# Substitutions in a nanobody against a Paraburkholderia unamae toxin

Target, the toxin or one domain of it: MDASFVELSLFRVRRPDYLDDEEYRALQNELLVNPAKGDVIKHSGGLRKLRCKDSRRQKGKRGGLRVIYYYYWVGGTQFWMFYIYAKDEMDDLTSHEAKALGVMLDAEIERRIAK

Starting binder, a 126-residue nanobody: QVQLQESGGGLVAAGGSLRLSCAASGNTSNINIMGWYRQAPGKERELVASIFGRILKYYADSVKGRFTISRDNAKNTVYLAMASLKPEDTAVYYCAADESATLLDALLSPDGYDYWGQGTQVTVSS

Backbone model:
């Protein structure tokens, strides 16, 4: 599959704190095999939440990682990497929060794709 | 029409902790992004941490792992928990808020936001 990974600014600055380059490459390969692996975040307009193993965060705070991404399939496959966090850093999103992320997604779509 | 009031600053020894609070009042229904900036004497103001809602967070490299931003939308209050404080953290800390921002890059804005508090002094002694 020929695909591109677009790192949005928050993901780019946060990712090294959670995944090294080899772990990130493994995540990318996982998404290439199954782009829809992450669960759709209800009310977000298509953002997905993917669970990843967090083998690097130790000492009683071991929890999975969460990656928020958008899978865009028009004229080629793109993964827009929005955000990354550990399970213990954030509660589940409320409907209001998911809709707010959807507004941000719509703005990014307009900026990057609109004519 | 939005007013921001910081609290929680003061003098603390190196290695110590402080928790800053910023309460927003007025017409706050459109405030999605809040953040903390700081300015040391003779230096430019810099972004320390920012938050969208309660969910998306940014931290400057100089404070990662030591500072934590959080927000209680019901009270329209943003917090900055500061641990392992260093003399280099000495500055006036300003709360800022932005109305109707819709782009993720706004969380990293070096120029700040629409609304500002008056600042609270944090002094870390060696």
């Amino acid at each position: 599959m020929d695909a591109s990974f677009v790192e949005l600014s928050l993901f780019r600055v946060r990712r090294p704190d959670y995944l090294d380059d080899e772990e990130y490459r493994a995540l990318q390969n996982e998404l290439l095999v199954n782009p829809a692996k992450g669960d759709v975040i209800k009310h977000s307009g298509g953002l997905r939440k993917l669970r990843c193993k967090d083998s690097r965060r130790q000492k009683g705070k071991r929890g999975g990682l969460r990656v928020i991404y958008y899978y865009y399939w028009v004229g080629g496959t793109q993964f827009w990497m929005f955000y990354i966090y550990a399970k213990d850093e954030m509660d589940d999103l409320t409907s209001h929060e998911a809709k707010a992320l959807g507004v941000m997604l719509d703005a990014e779509i307009e900026r990057r794709i609109a004519k | 029409q939005v007013q921001l009031q910081e609290s929680g600053g003061g003098l603390v020894a190196a290695g110590g902790s402080l928790r800053l609070s910023c309460a927003a009042s007025g017409n706050t229904s459109n405030i999605n992004i809040m953040g903390w900036y700081r300015q040391a004497p003779g230096k430019e103001r810099e972004l320390v941490a920012s938050i969208f809602g309660r969910i998306l967070k940014y931290y400057a490299d100089s404070v990662k792992g030591r500072f934590t931003i959080s927000r209680d939308n019901a009270k329209n209050t943003v917090y900055l928990a500061m641990a392992s404080l260093k003399p280099e953290d000495t500055a006036v800390y300003y709360c800022a808020a932005d109305e109707s921002a819709t782009l993720l890059d706004a969380l990293l804005s070096p120029d700040g936001y629409d609304y500002w508090g008056q600042g609270t002094q944090v002094t870390v002694s060696s």

The site spanned target helices around Leu10, Leu101 and Met104, strand residues Phe82 and Tyr83, and a loop bearing Met90 and Leu93. The binder approached mainly through its CDR2 and CDR3 loops. Numbering is sequential along each chain rather than by an antibody scheme.

Nothing was measured: every structure and outcome here is a computed prediction.

## 1. L56V + L107M

Introduced into the starting binder, L56V + L107M was a large predicted setback for binding. Binder Leu56 (CDR2) had rested against target Leu10, Tyr83 and Leu101, while binder Leu107 (CDR3) only grazed target Leu10. The mutant could not be placed reliably, perhaps because the shorter, branched valine fitted that hydrophobic patch poorly.

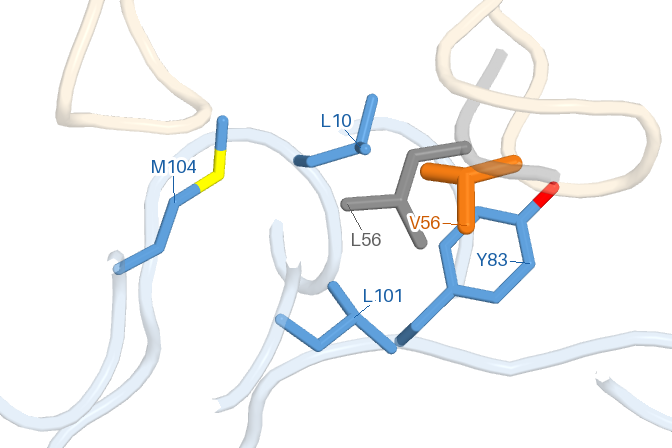
L56V, with the old side chain gray, the new one orange, and target Leu10, Tyr83, Leu101 and Met104 blue. In every panel, a dashed line is a polar contact in that particular model; only those that persist from model to model count as bonds in the text.

## 2. L56M + S109Y

L56M + S109Y was likely very detrimental to binding, relative to the starting design. Methionine kept binder position 56 hydrophobic, while tyrosine added bulk at CDR3 position 109, which had no lasting target contact. With no dependable complex, the contacts offered no explanation.

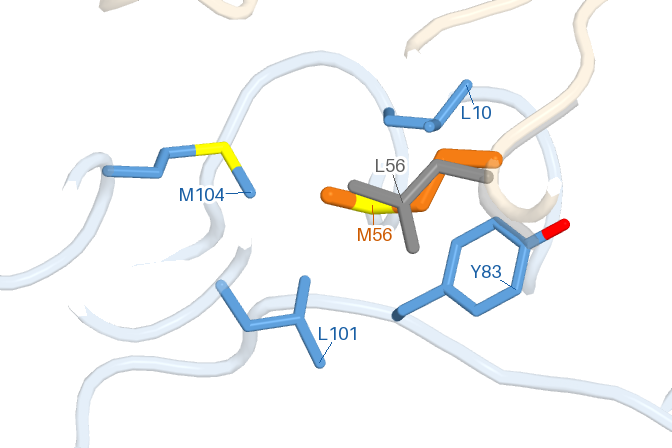
L56M beside target Leu10, Tyr83, Leu101 and Met104.

## 3. F52W + Y58K

Per the model, binding fell sharply after F52W + Y58K. In binder CDR2, Phe52 had covered target Ala100 and Met104, and Tyr58 had covered target Leu10 and Val13. The mutant's position was uncertain; a larger ring or a charge on these nonpolar surfaces could each have been responsible.

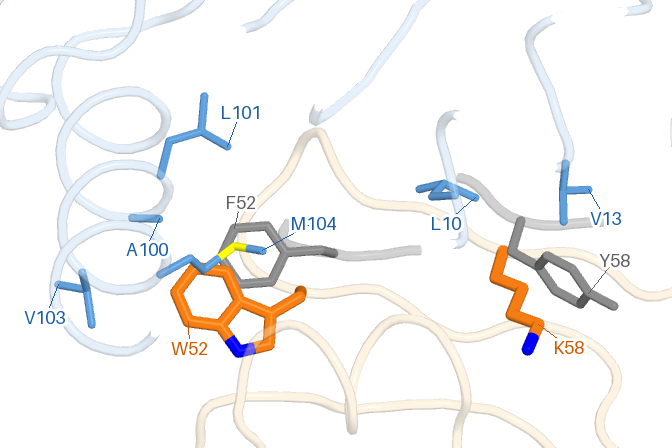
F52W + Y58K near target Leu10, Val13, Ala100 and Met104.

## 4. L103I + L104F

With the starting design as the baseline, L103I + L104F lowered predicted affinity. In CDR3, binder position 103 shifted from target Ala107 to Met104. Binder Phe104 kept leucine's contacts with target Leu8, Phe82 and Met104 and added Leu10 and Glu108. Touching more residues evidently did not guarantee a better fit.

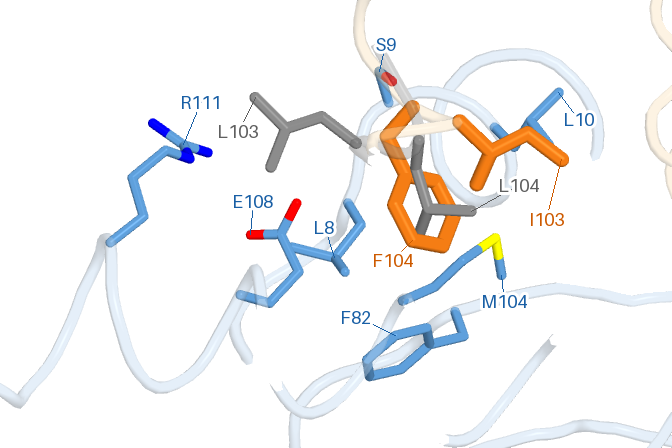
L103I + L104F near target Leu8, Leu10, Phe82, Met104 and Glu108.

## 5. F52S + L107I

F52S + L107I was a major setback for modelled binding. Serine removed the binder ring covering target Ala100 and Met104, and isoleucine reshaped a side chain that scarcely reached target Leu10. No trustworthy arrangement emerged, plausibly because the ring's hydrophobic surface was gone.

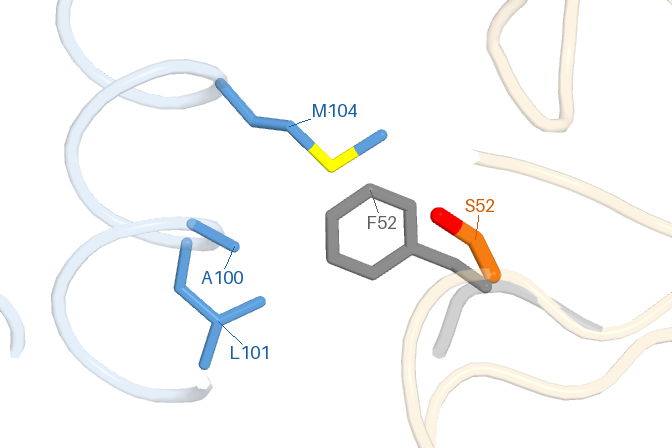
F52S, laid onto the earlier design's pose, near target Ala100, Leu101 and Met104.

## 6. I55Y + K57M

I55Y + K57M was predicted to be highly detrimental to binding. In CDR2, binder Ile55 had nestled among target Met90, Leu93, Glu97 and Leu101. It and binder Lys57 made backbone hydrogen bonds to target Tyr83, with Lys57 also bonding to target Arg14. The mutant found no convincing placement; tyrosine may have been too large for the space.

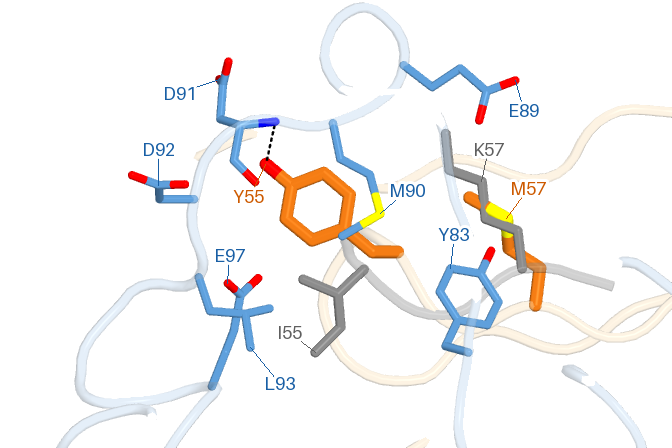
I55Y + K57M near target Tyr83, Met90, Leu93 and Glu97.

## 7. R54K + L103F

Modelled binding moved steeply downward after R54K + L103F. Binder Arg54 (CDR2) had formed a salt bridge with target Glu97, and lysine kept the charge with less reach. Phenylalanine added bulk beside target Ala107. The complex was too uncertain to show which mattered.

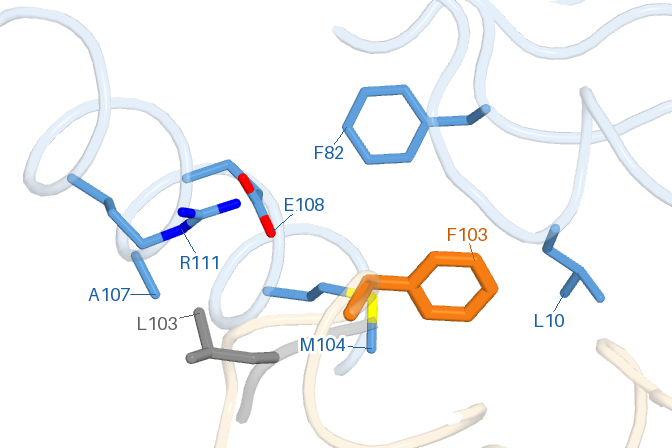
L103F near target Met104, Ala107, Glu108 and Arg111.

## 8. I55N + K57Q

Against the starting design, I55N + K57Q greatly lowered predicted affinity. Asparagine put a polar amide where binder Ile55 had met target Met90, Leu93 and Leu101, and glutamine removed the charge of binder Lys57. The binding mode was unresolved, but burying an amide among hydrophobic residues is generally costly.

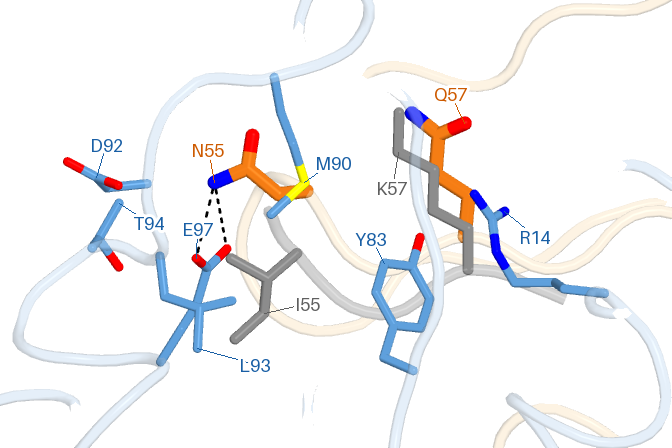
I55N + K57Q near target Arg14, Tyr83, Met90 and Leu93.

## 9. R54E + D105E

Introducing R54E + D105E set predicted binding back severely. The first substitution reversed the charge facing target Glu97. The second lengthened binder Asp105 (CDR3), which had hydrogen-bonded to target Ser9 and formed a salt bridge with target Arg111. Repulsion or disturbed geometry might explain why no reliable complex appeared.

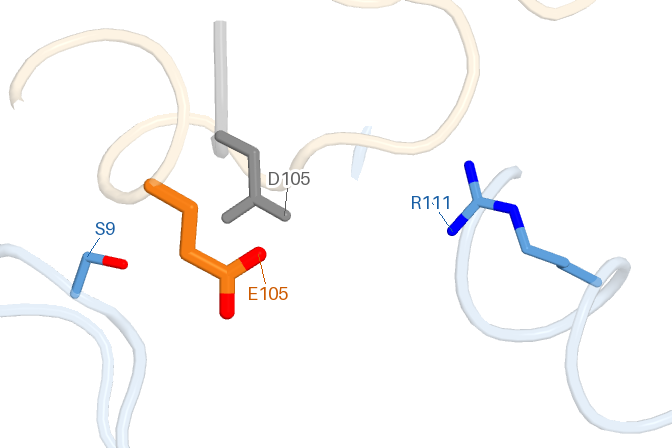
D105E beside target Ser9 and Arg111.

## 10. F52Y + L103T

F52Y + L103T was likely about neutral for binding, and the starting design remained the best design so far. Binder Tyr52 kept target Met104 but lost Ala100. Binder Thr103 left target Ala107 and only brushed Met104 and Glu108, while framework Lys64 of the binder added packing against target Asp17. A similar ring at 52 and a smaller residue at 103 seemed tolerable together.

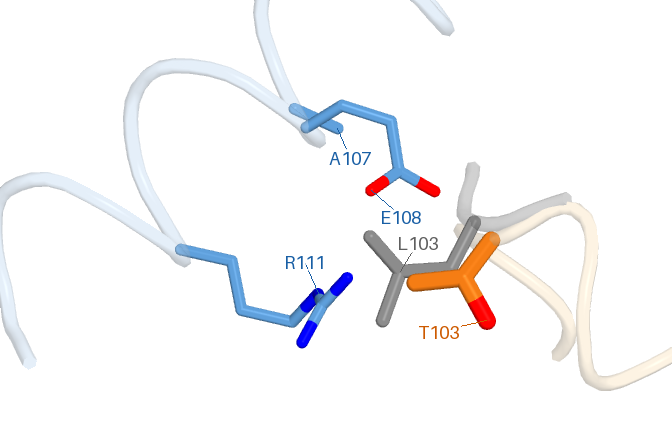
L103T near target Ala107, Glu108 and Arg111.

## 11. L103I + L108F

Per the model, binding dropped far after L103I + L108F. Binder Leu108 (CDR3) had lain against target Ser9, Leu10 and Val13, and the mutant had no credible placement. L103I had retained a defined complex in mutant 4, so crowding by the new ring was the likelier cause.

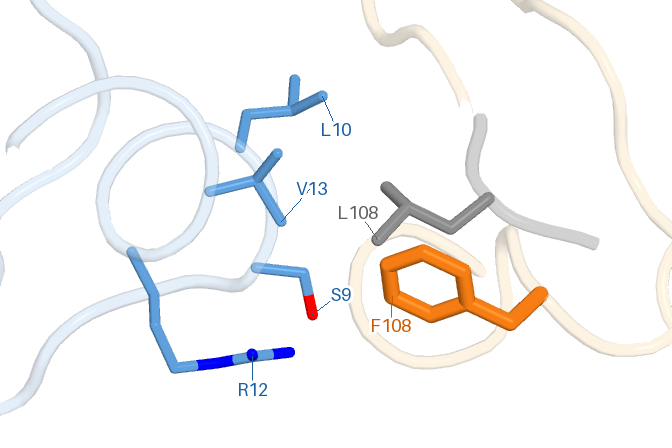
L108F beside target Ser9, Leu10, Arg12 and Val13.

## 12. L103H + L108V

L103H + L108V kept predicted affinity near baseline and was not carried forward. Binder His103 made no persistent target contact, and binder Val108 held target Ser9 and Leu10 but lost Val13. This suggested that leucine's packing at 103 was dispensable and that 108 could shrink somewhat.

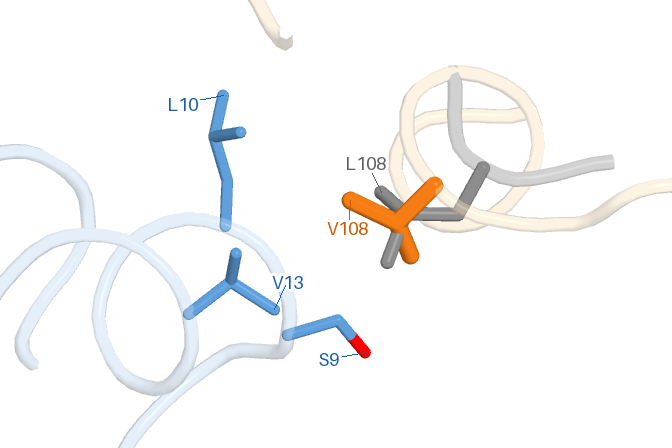
L108V beside target Ser9, Leu10 and Val13.

## 13. I55V + L103S

Introduced into the starting binder, I55V + L103S was a predicted improvement and became the best design so far. Binder Val55 kept the backbone bond to target Tyr83 and the packing with Met90 and Leu93, but lost Glu97 and Leu101. Binder Ser103 only skimmed target Met104, Glu108 and Arg111.

Elsewhere, binder Arg54 gained a salt bridge to target Asp91 and a backbone hydrogen bond to Glu97. Target Arg111 traded its salt bridge with binder Asp105 for a backbone hydrogen bond with binder Thr102. Smaller side chains may have let both loops settle differently.

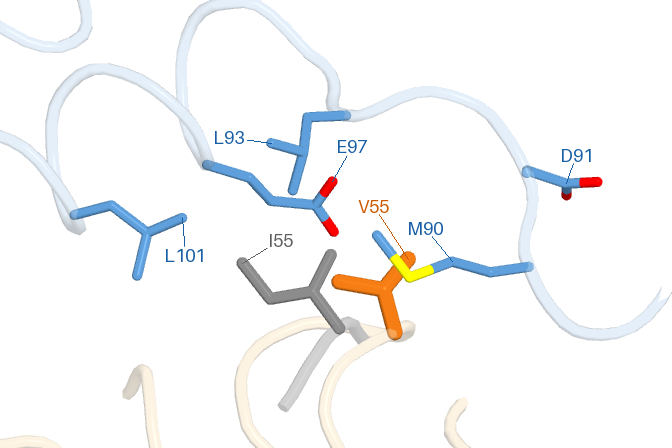
I55V among target Met90, Asp91, Leu93, Glu97 and Leu101.

## 14. G53F + L56M

G53F + L56M was likely beneficial for binding relative to mutant 13, and both substitutions were carried forward. Binder Gly53 (CDR2) had hardly reached target Glu97, whereas phenylalanine lay across target His96, Glu97 and Ala100. Binder position 56 kept target Tyr83 and exchanged Leu10 and Met90 for Leu101.

Binder Arg54 lost its backbone bond to target Glu97, and binder Leu104 lost target Phe82. Covering more helix surface plausibly outweighed these losses. L56M had also appeared in the much poorer mutant 2, so its effect seemed small or dependent on context.

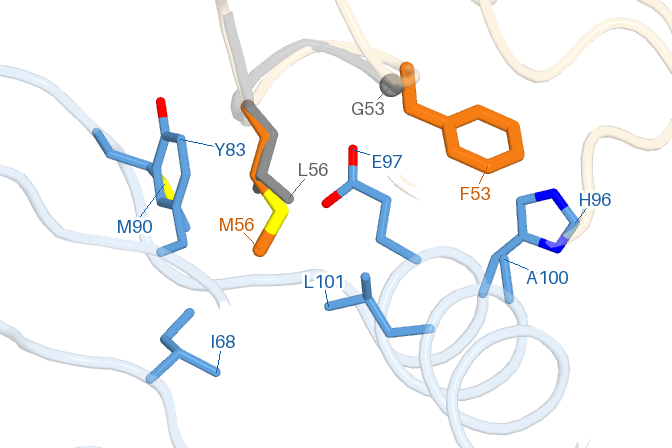
G53F + L56M near target Tyr83, His96, Glu97, Ala100 and Leu101.

## 15. F52L + T102A

Relative to mutant 14, modelled binding declined sharply after F52L + T102A. Binder Leu52 kept target Met104 but lost Ala100 and Leu101. Binder Ala102 (CDR3), lacking a hydroxyl, retained only the backbone hydrogen bond to target Arg111.

Neighbors shifted too. Binder Phe53 swapped target His96 for Leu101, and binder Met56 gained target Phe82 and Leu93. Binder Val55 and Tyr58 lost target Leu93 and Leu10, respectively. The missing ring, the missing hydroxyl or both could have driven the decline.

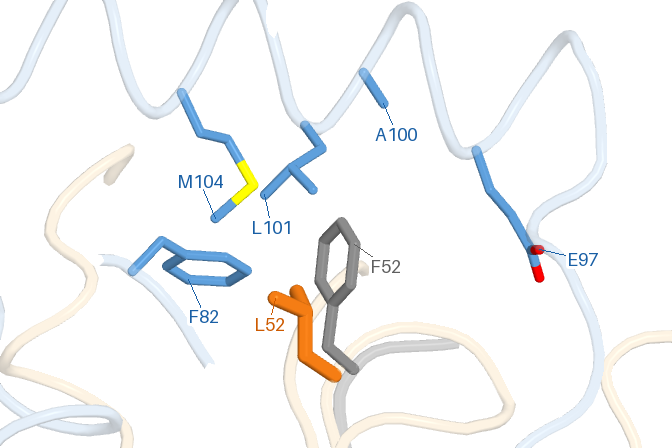
F52L near target Ala100, Leu101 and Met104.

## 16. L107M + P110E

With mutant 14 as the baseline, L107M + P110E raised predicted affinity, and both substitutions were kept. Binder Met107 packed against target Leu10, which leucine had only grazed. Binder position 110 (CDR3) had no stable target contact before or after, and binder Arg54 lost its salt bridge with target Glu97.

Methionine's reach may have helped, as might freeing the loop from proline. L107M had also featured in mutant 1, so any benefit probably depended on the surrounding sequence.

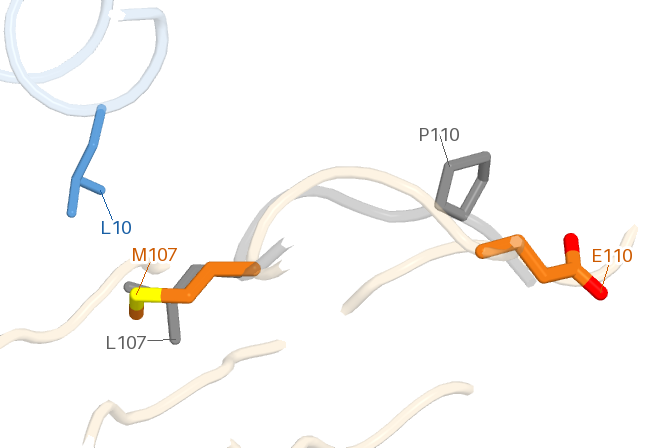
L107M + P110E, with target Leu10.

## The resulting design

Mutant 16 was the overall best, with a confidently modelled interface and far better predicted binding than the start. It carried G53F + I55V + L56M + L103S + L107M + P110E.

Final binder: QVQLQESGGGLVAAGGSLRLSCAASGNTSNINIMGWYRQAPGKERELVASIFFRVMKYYADSVKGRFTISRDNAKNTVYLAMASLKPEDTAVYYCAADESATSLDAMLSEDGYDYWGQGTQVTVSS

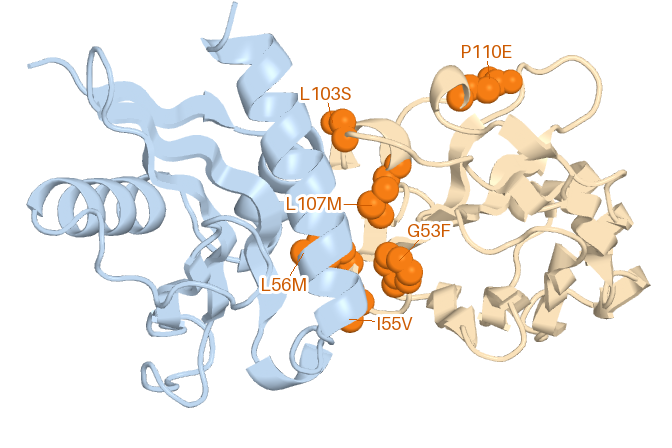
The final complex, with the target pale blue, the binder pale orange and changed side chains as orange spheres.

## What this target wants

The predictions favored a largely hydrophobic CDR2. Aromatic rings at binder 52 and 53 covered the target helix from His96 to Met104. Compact Val55 met target Met90 and Leu93, Met56 met target Tyr83 and Leu101, and Tyr58 covered target Leu10 and Val13. Binder Lys57 added backbone hydrogen bonds to target Arg14 and Tyr83, and binder Lys64 a salt bridge to target Asp17.

In CDR3, they favored aliphatic side chains at binder 104, facing target Leu101 and Met104, and at 107 and 108, facing target Leu10. Polar Thr102 and Asp105 hydrogen-bonded to target Arg111 and Ser9, respectively, while binder 103 could be small and polar.

They disfavored mutants with a nonaromatic residue or tryptophan at binder 52, a bulky or polar residue at 55, lysine at 58, or phenylalanine at 103, 104 or 108. Substitutions always came in pairs, so each single-position preference remains an inference.